# Designing a nanobody against a tail assembly chaperone

The target was a tail assembly chaperone from unclassified Caudoviricetes, possibly a single domain of it.

Target sequence: MTMNKTTGQFETADGTVHEGIRIMLQDKLQLERTARIKKWDVQESPFTTTAFLVWHAAKREKITELSFEEFSDQIIDATMDTEGDDSDLAQS

Starting nanobody, numbered sequentially along the chain: QVQLQESGGGLVQPGGSLRLSCAASGSVSSLTSMGWYRQAPGKQREPVAISPPKGKTEYAEPVKGRFTISRDNAQNKVYLQMNSLKPEDTAVYYCWLLDYEDFSQSWGQGTQVTVSS

Structure prediction before any mutation:
């Protein structure tokens, strides 16, 4: 059985890189609630979608204290990486 | 789990063209953004061209007018036509996919593009 793990990373304008930020179900749920309230079309906005997930996870982990708007204005980019564990250990 | 496999990279002279291809396999939903990032030596990975499932295709400013992204959604493929190549386009080009059903994000292993005389 393969188990997926999604982590995020972002780079600030001064060149500092923050990585290994675990994206959790609660971050995804908050994106959906926020998108409904703000009337974001998530599927037209891959950068906003990614930035929000990384920001919310970073905020939850106390890596940043910025608001989402401040985060979006100050970072160079944010990306995520999803890995599967192709291992037989899932059966044990 | 989604696997991405790029092809089409290589060595080309300035002014030349290359066409990159990427095939997505595995558990790919019908709602994805696909696109291309690149990473030059010593630099962070940067977006080049992104094709969302809805709305406008986005291009990085340095490649506008020279690069064209296209998709074959039936086969889960994305392409990057790169024309008028310049030495500054030299990088490893990565296929990228965001799946909106689970907000997973996947990357290919990369294909080298080298623009040199």
């Amino acid at each position: 059985m393969t188990m997926n793990k999604t982590t995020g990373q972002f780079e600030t304008a001064d060149g500092t890189v923050h990585e290994g930020i675990r994206i959790m179900l609660q971050d995804k749920l908050q994106l959906e609630r926020t998108a409904r309230i703000k009337k974001w079309d998530v599927q037209e906005s891959p950068f906003t979608t990614t930035a929000f997930l990384v920001w919310h996870a970073a905020k939850r982990e106390k890596i940043t204290e910025l608001s989402f708007e401040e985060f979006s204005d100050q970072i160079i980019d944010a990306t995520m990486d999803t890995e599967g564990d192709d291992s037989d250990l899932a059966q044990s | 789990q989604v696997q991405l496999q790029e092809s089409g990279g290589g060595l080309v002279q300035p002014g030349g063209s290359l066409r990159l291809s990427c095939a997505a396999s595995g558990s790919v939903s019908s709602l994805t953004s696909m696109g291309w990032y690149r990473q030059a030596p010593g630099k962070q990975r940067e977006p080049v061209a992104i094709s969302p499932p809805k709305g406008k295709t986005e291009y990085a400013e340095p490649v506008k007018g020279r690069f064209t992204i296209s998709r074959d959604n039936a086969q889960n493929k994305v392409y990057l036509q790169m024309n008028s190549l310049k030495p500054e386009d030299t990088a490893v080009y990565y296929c990228w996919l965001l799946d909106y059903e689970d907000f997973s994000q996947s990357w290919g292993q990369g294909t080298q593009v080298t623009v040199s005389s």

All structures and effects on binding here are a prediction model's presumably reasonable guesses, not measurements.

## CDR3 and the nearby CDR2 edge

The first candidate was Y100H, in the binder's CDR3, where tyrosine packed against target loop residues V42 and Q43. The change seemed to hurt predicted binding. Histidine touched target P46 instead, and binder F103 lost its contact with V42. The smaller ring probably could not cover the loop as tyrosine had.

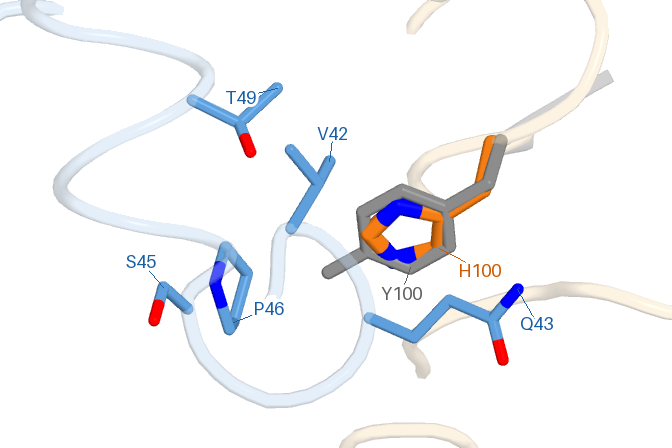
Y100H near target V42, Q43 and P46, with the old side chain gray, the new one orange and target residues blue. These views use one predicted model apiece and draw its polar contacts as dashes; a bond that most other predictions lack is treated as absent in the text.

S104M lengthened a CDR3 serine that rested against target T82. With it in place, the binder was predicted to fall far short of the current lead, still the starting design. No reliable bound structure emerged, so crowding beside the target strand is only a possible explanation.

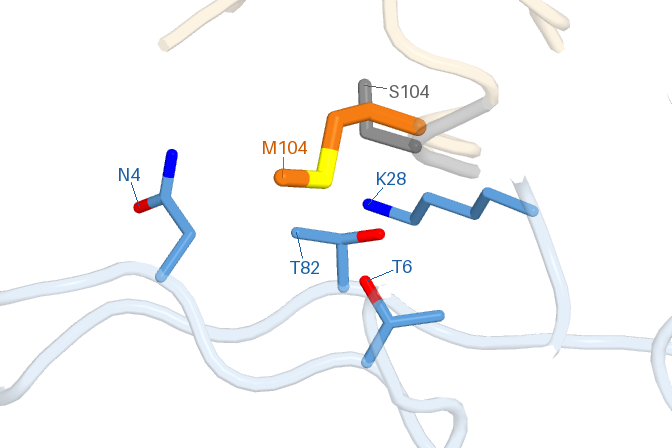
S104M beside target N4, T6 and T82.

Y100I replaced the tyrosine on target V42 and Q43 with a branched aliphatic residue. Predicted affinity fell steeply, and the binder could not be placed with confidence. Together with Y100H, this suggested a preference for a large aromatic side chain.

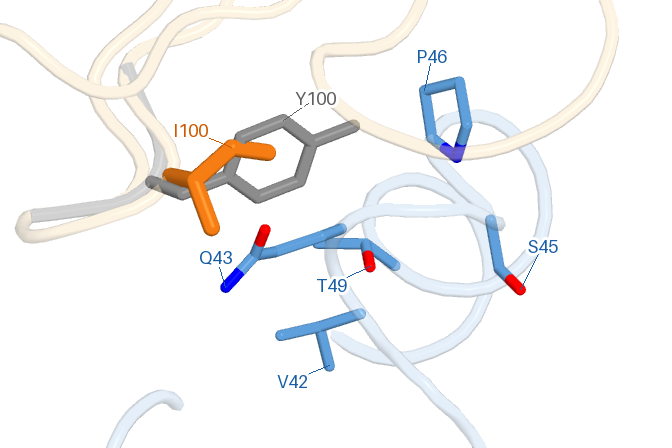
Y100I near target V42, Q43 and P46.

I50V removed a methyl group from a CDR2 residue lying against target F47. It seemed favorable to modelled binding and was carried forward. Valine still touched F47, while binder Y37 gained packing there and a hydrogen bond to target D77. Binder Q1 also bonded to target N4, although binder Q105 lost its bond to T50. The smaller residue may have let the framework settle closer.

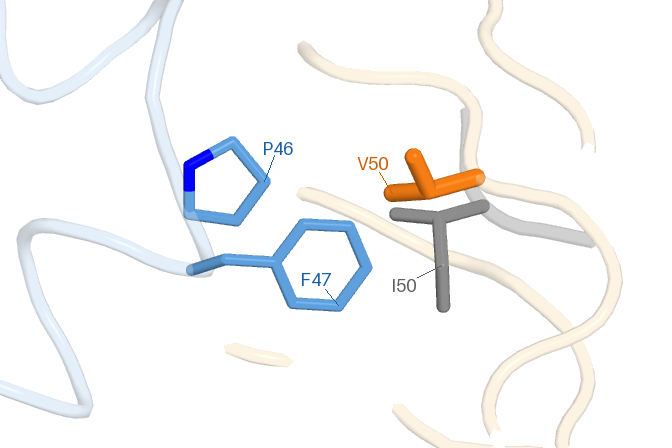
I50V beside target P46 and F47.

L98F enlarged the CDR3 leucine that contacted target P46, on a helix. The variant looked like a much worse binder than the current lead in the prediction. Its position on the target was uncertain, leaving no contacts to explain the result, though a rigid ring may be hard to accommodate here.

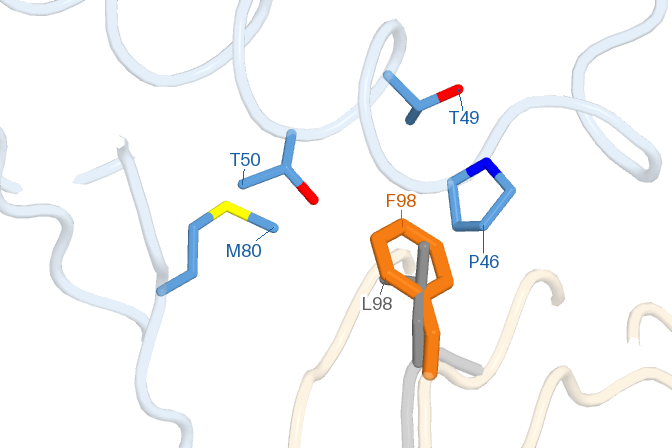
L98F among target P46, T49, T50 and M80.

## The helical pocket

F103I changed the CDR3 phenylalanine nestled among target K28, L31, T49 and L53. The variant was expected to bind far less tightly than the current lead. Of those partners, isoleucine kept only K28. Binder Q105 regained its bond to T50, but binder Y37 lost F47 and D77. This largely nonpolar pocket apparently needed the ring's reach as well as its hydrophobicity.

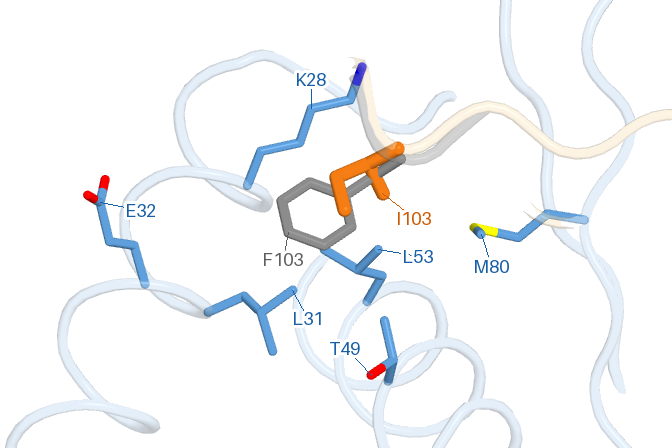
F103I among target K28, L31, T49 and L53.

L31P+F103P altered the same phenylalanine along with the binder's own L31, a CDR1 residue touching target Q43. The pair seemed to hurt predicted binding severely. Binder P31 kept the Q43 contact. P103 packed on target K28 and L53 and made a backbone hydrogen bond to K28, but missed target L31 and T49. An underfilled pocket would agree with F103I, although either proline could have contributed.

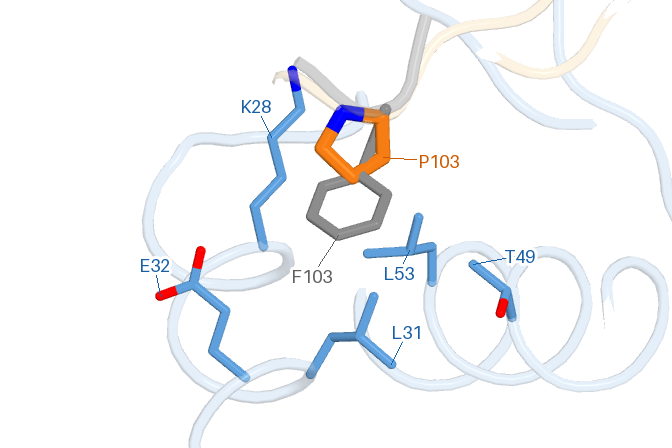
F103P among target K28, L31, T49 and L53.

## The acidic loop and the target strand

P52L replaced a CDR2 proline that only grazed target Q43, E44 and P46. With leucine in place, the binder was predicted to outperform the current lead, and the change was kept. Leucine packed on E44 and P46, while binder Q1 lost its bond to N4. Better contact where the target loop meets the helix, or release from proline's backbone constraint, could explain the gain.

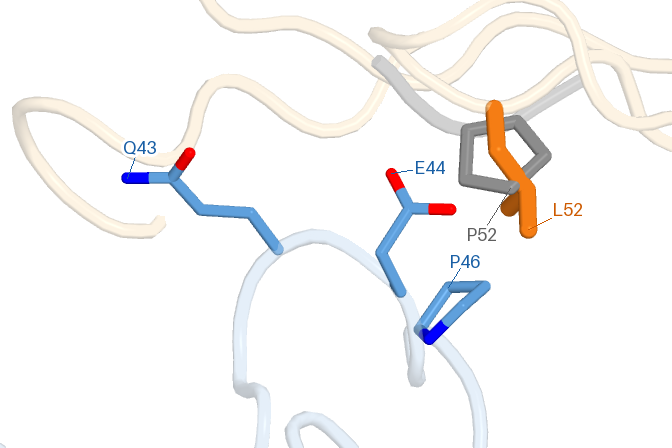
P52L beside target Q43, E44 and P46.

K54R+Q105M changed both CDR2 and CDR3. The lysine packed on target E44. The glutamine packed on target M80 and hydrogen-bonded to its backbone, while its own backbone bonded to T82. Predicted affinity rose, and both changes joined the current lead.

Arginine formed salt bridges with target D41 and E44 and a backbone hydrogen bond to E44. Methionine gave up the bond to M80 but kept the packing and the T82 bonds. Arginine's broad charged group suits neighboring carboxylates, and methionine suits a nonpolar partner, but their contributions could not be separated.

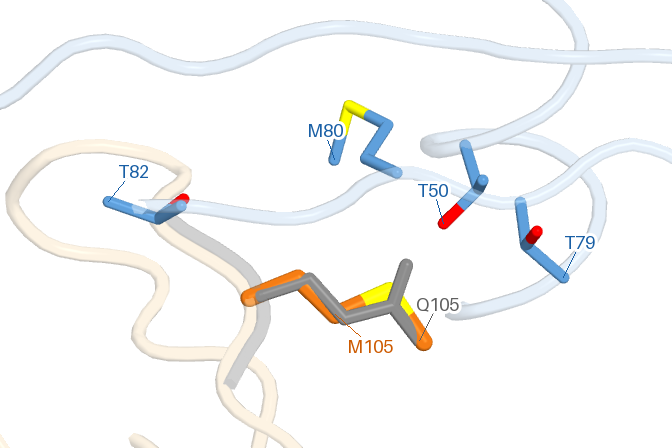
Q105M beside target T50, M80 and T82.

## Around target P46

V50I+L98I restored isoleucine at binder position 50, where valine now barely reached target P46 and F47, and reshaped the leucine on P46. The combination seemed strongly unfavorable to modelled binding. I50 packed on F47, but I98 only brushed its surroundings. Binder M105 gained target T50, while binder S33 lost P46 and Y37 lost D77. Undoing I50V and branching residue 98 closer to the backbone may both have been costly.

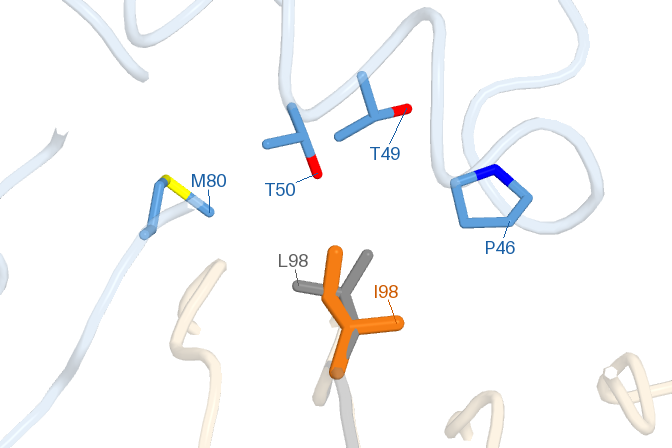
L98I among target P46, T49, T50 and M80.

L98I+S104D again altered the leucine on target P46, this time with the serine on target T82. The variant looked like a far weaker binder in the prediction, and no dependable complex was obtained. Poorer packing at 98 or an added charge against an acidic target could be responsible, but neither change was tested alone.

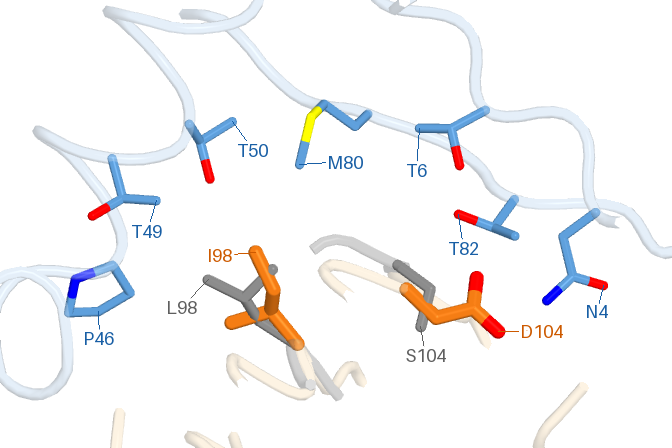
L98I+S104D laid onto the earlier design's pose, near target P46, M80 and T82.

L52V shortened the CDR2 leucine on target E44 and P46. The variant was expected to bind about as well as the current lead, which retained leucine. Valine preserved both contacts, and binder V50 packed on target F47. Leucine's extra length therefore appeared unnecessary.

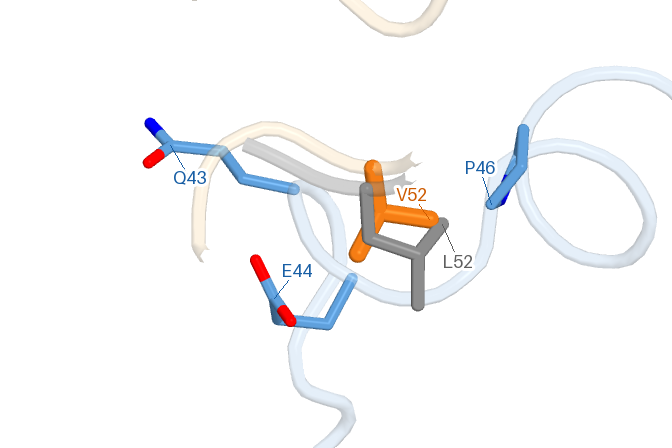
L52V beside target Q43, E44 and P46.

## Between the target helix and strand

M105S shrank the binder residue that packed on target M80 and bonded through its backbone to T82. It seemed to hurt predicted binding. Serine kept those interactions and added a hydrogen bond to the M80 backbone, but binder Y37 lost target D77. The added bond apparently did not compensate for a smaller nonpolar surface or the shift in the framework.

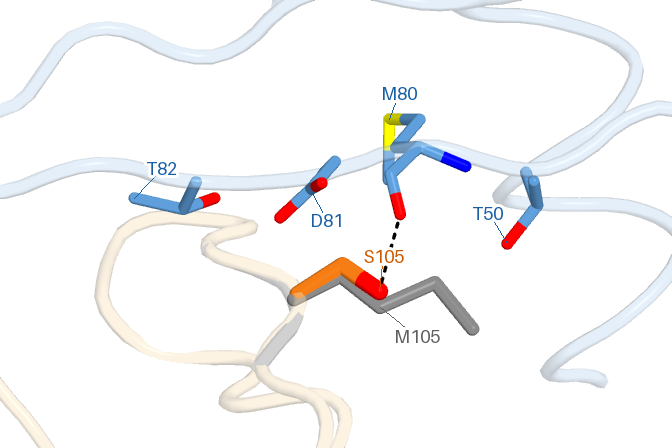
M105S beside target M80, D81 and T82.

L98F was then tried in the updated lead, where leucine still rested on target P46. With it in place, the binder was predicted to underperform the current lead. Phenylalanine packed on target T49 and M80 instead of P46, and binder F103 lost target V42. The ring seemed to find room only by leaving leucine's site and disturbing a neighbor.

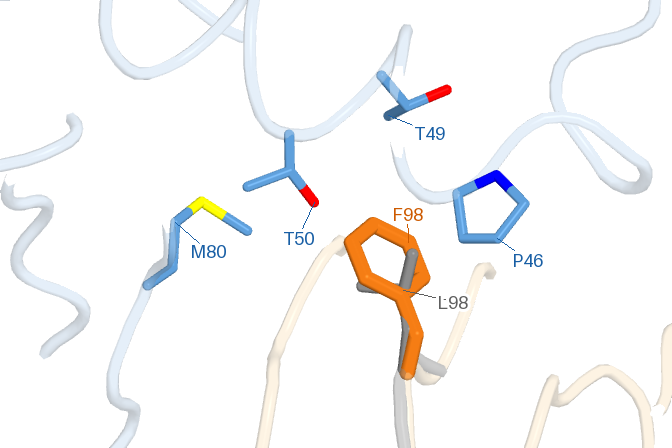
L98F among target P46, T49, T50 and M80.

M105D placed a negative charge where methionine met target M80 and T82. Predicted affinity fell sharply. Aspartate still touched M80 and kept a bond to T82, but its backbone pairing with that residue was lost, as was binder Y37's contact with D77. A carboxylate was probably ill-suited to a site beside nonpolar M80 and acidic D81.

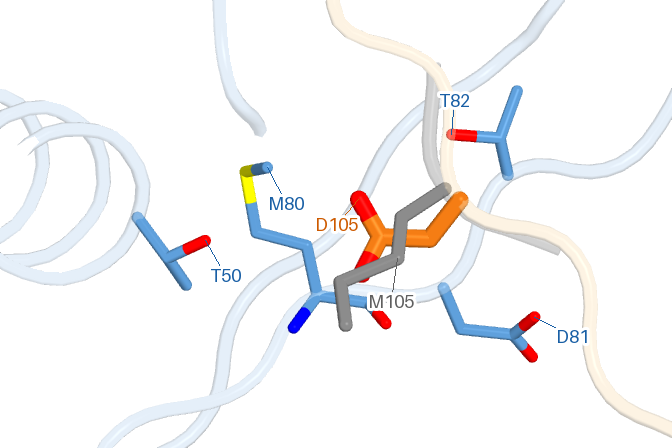
M105D beside target M80, D81 and T82.

## Around target F47 and the adjoining loop

V50R+Y100L replaced the valine at the edge of target P46 and F47, and the tyrosine on target V42 and Q43. The pair seemed highly unfavorable to modelled binding. Arginine packed on F47, leucine kept only Q43, and binder W96 lost P46. The outcome fitted earlier preferences for a small residue at 50 and tyrosine at 100, without showing which mattered more.

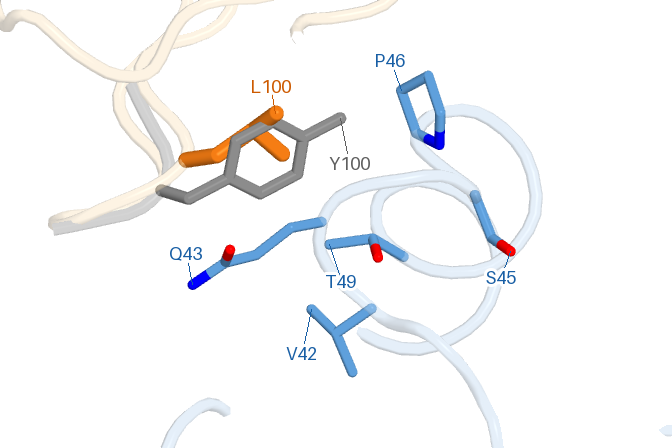
Y100L near target V42, Q43 and P46.

W96S removed the CDR3 tryptophan ring lying against target P46 and F47. The variant looked like a much poorer binder than the current lead in the prediction. Serine made no lasting contact with the target, binder S33 lost P46, and binder Y37 lost D77. The ring probably both covered this nonpolar patch and helped position its neighbors.

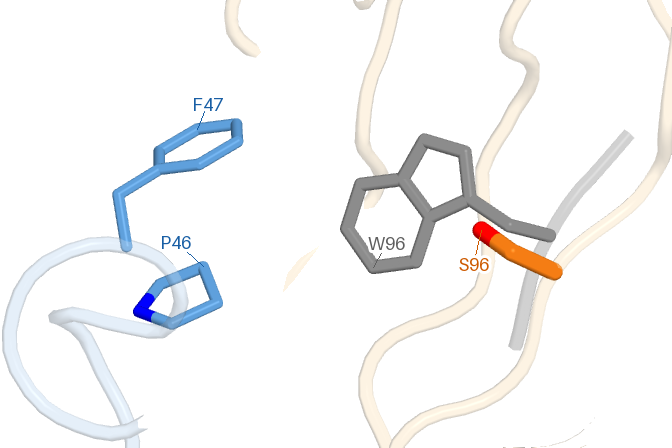
W96S beside target P46 and F47.

## What the target wants from a binder

The best design carried I50V+P52L+K54R+Q105M. It had a confidently modelled interface and was predicted to bind far better than the starting nanobody.

Its sequence: QVQLQESGGGLVQPGGSLRLSCAASGSVSSLTSMGWYRQAPGKQREPVAVSLPRGKTEYAEPVKGRFTISRDNAQNKVYLQMNSLKPEDTAVYYCWLLDYEDFSMSWGQGTQVTVSS

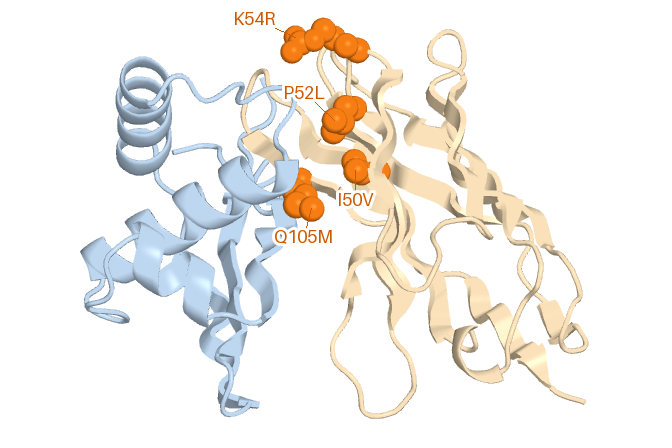
The final complex, with the target pale blue, the binder pale orange and side chains that differ from the start shown as orange spheres.

The predictions favored large aromatic residues at three binder positions: W96 on target P46 and F47, Y100 on the target's V42–Q43 loop, and F103 in the pocket lined by target K28, L31, V42, T49 and L53. Between them, position 98 favored leucine against target P46.

In CDR2, they favored valine at 50 and either leucine or valine at 52. The preferred pairing of R54 and M105 placed a positive charge by target D41 and E44 and a flexible nonpolar side chain on target M80. Along the target strand, the best design kept a small serine at 104, backbone bonds from 105 to T82, and contacts from framework residues Y37 and W107.

The predictions argued against shrinking the aromatic residues, putting phenylalanine at 98 or methionine at 104, and placing serine or especially aspartate at 105. Several weaker candidates also lost the bond between binder Y37 and target D77, so the neighbors of a changed residue deserve as close a look as the residue itself.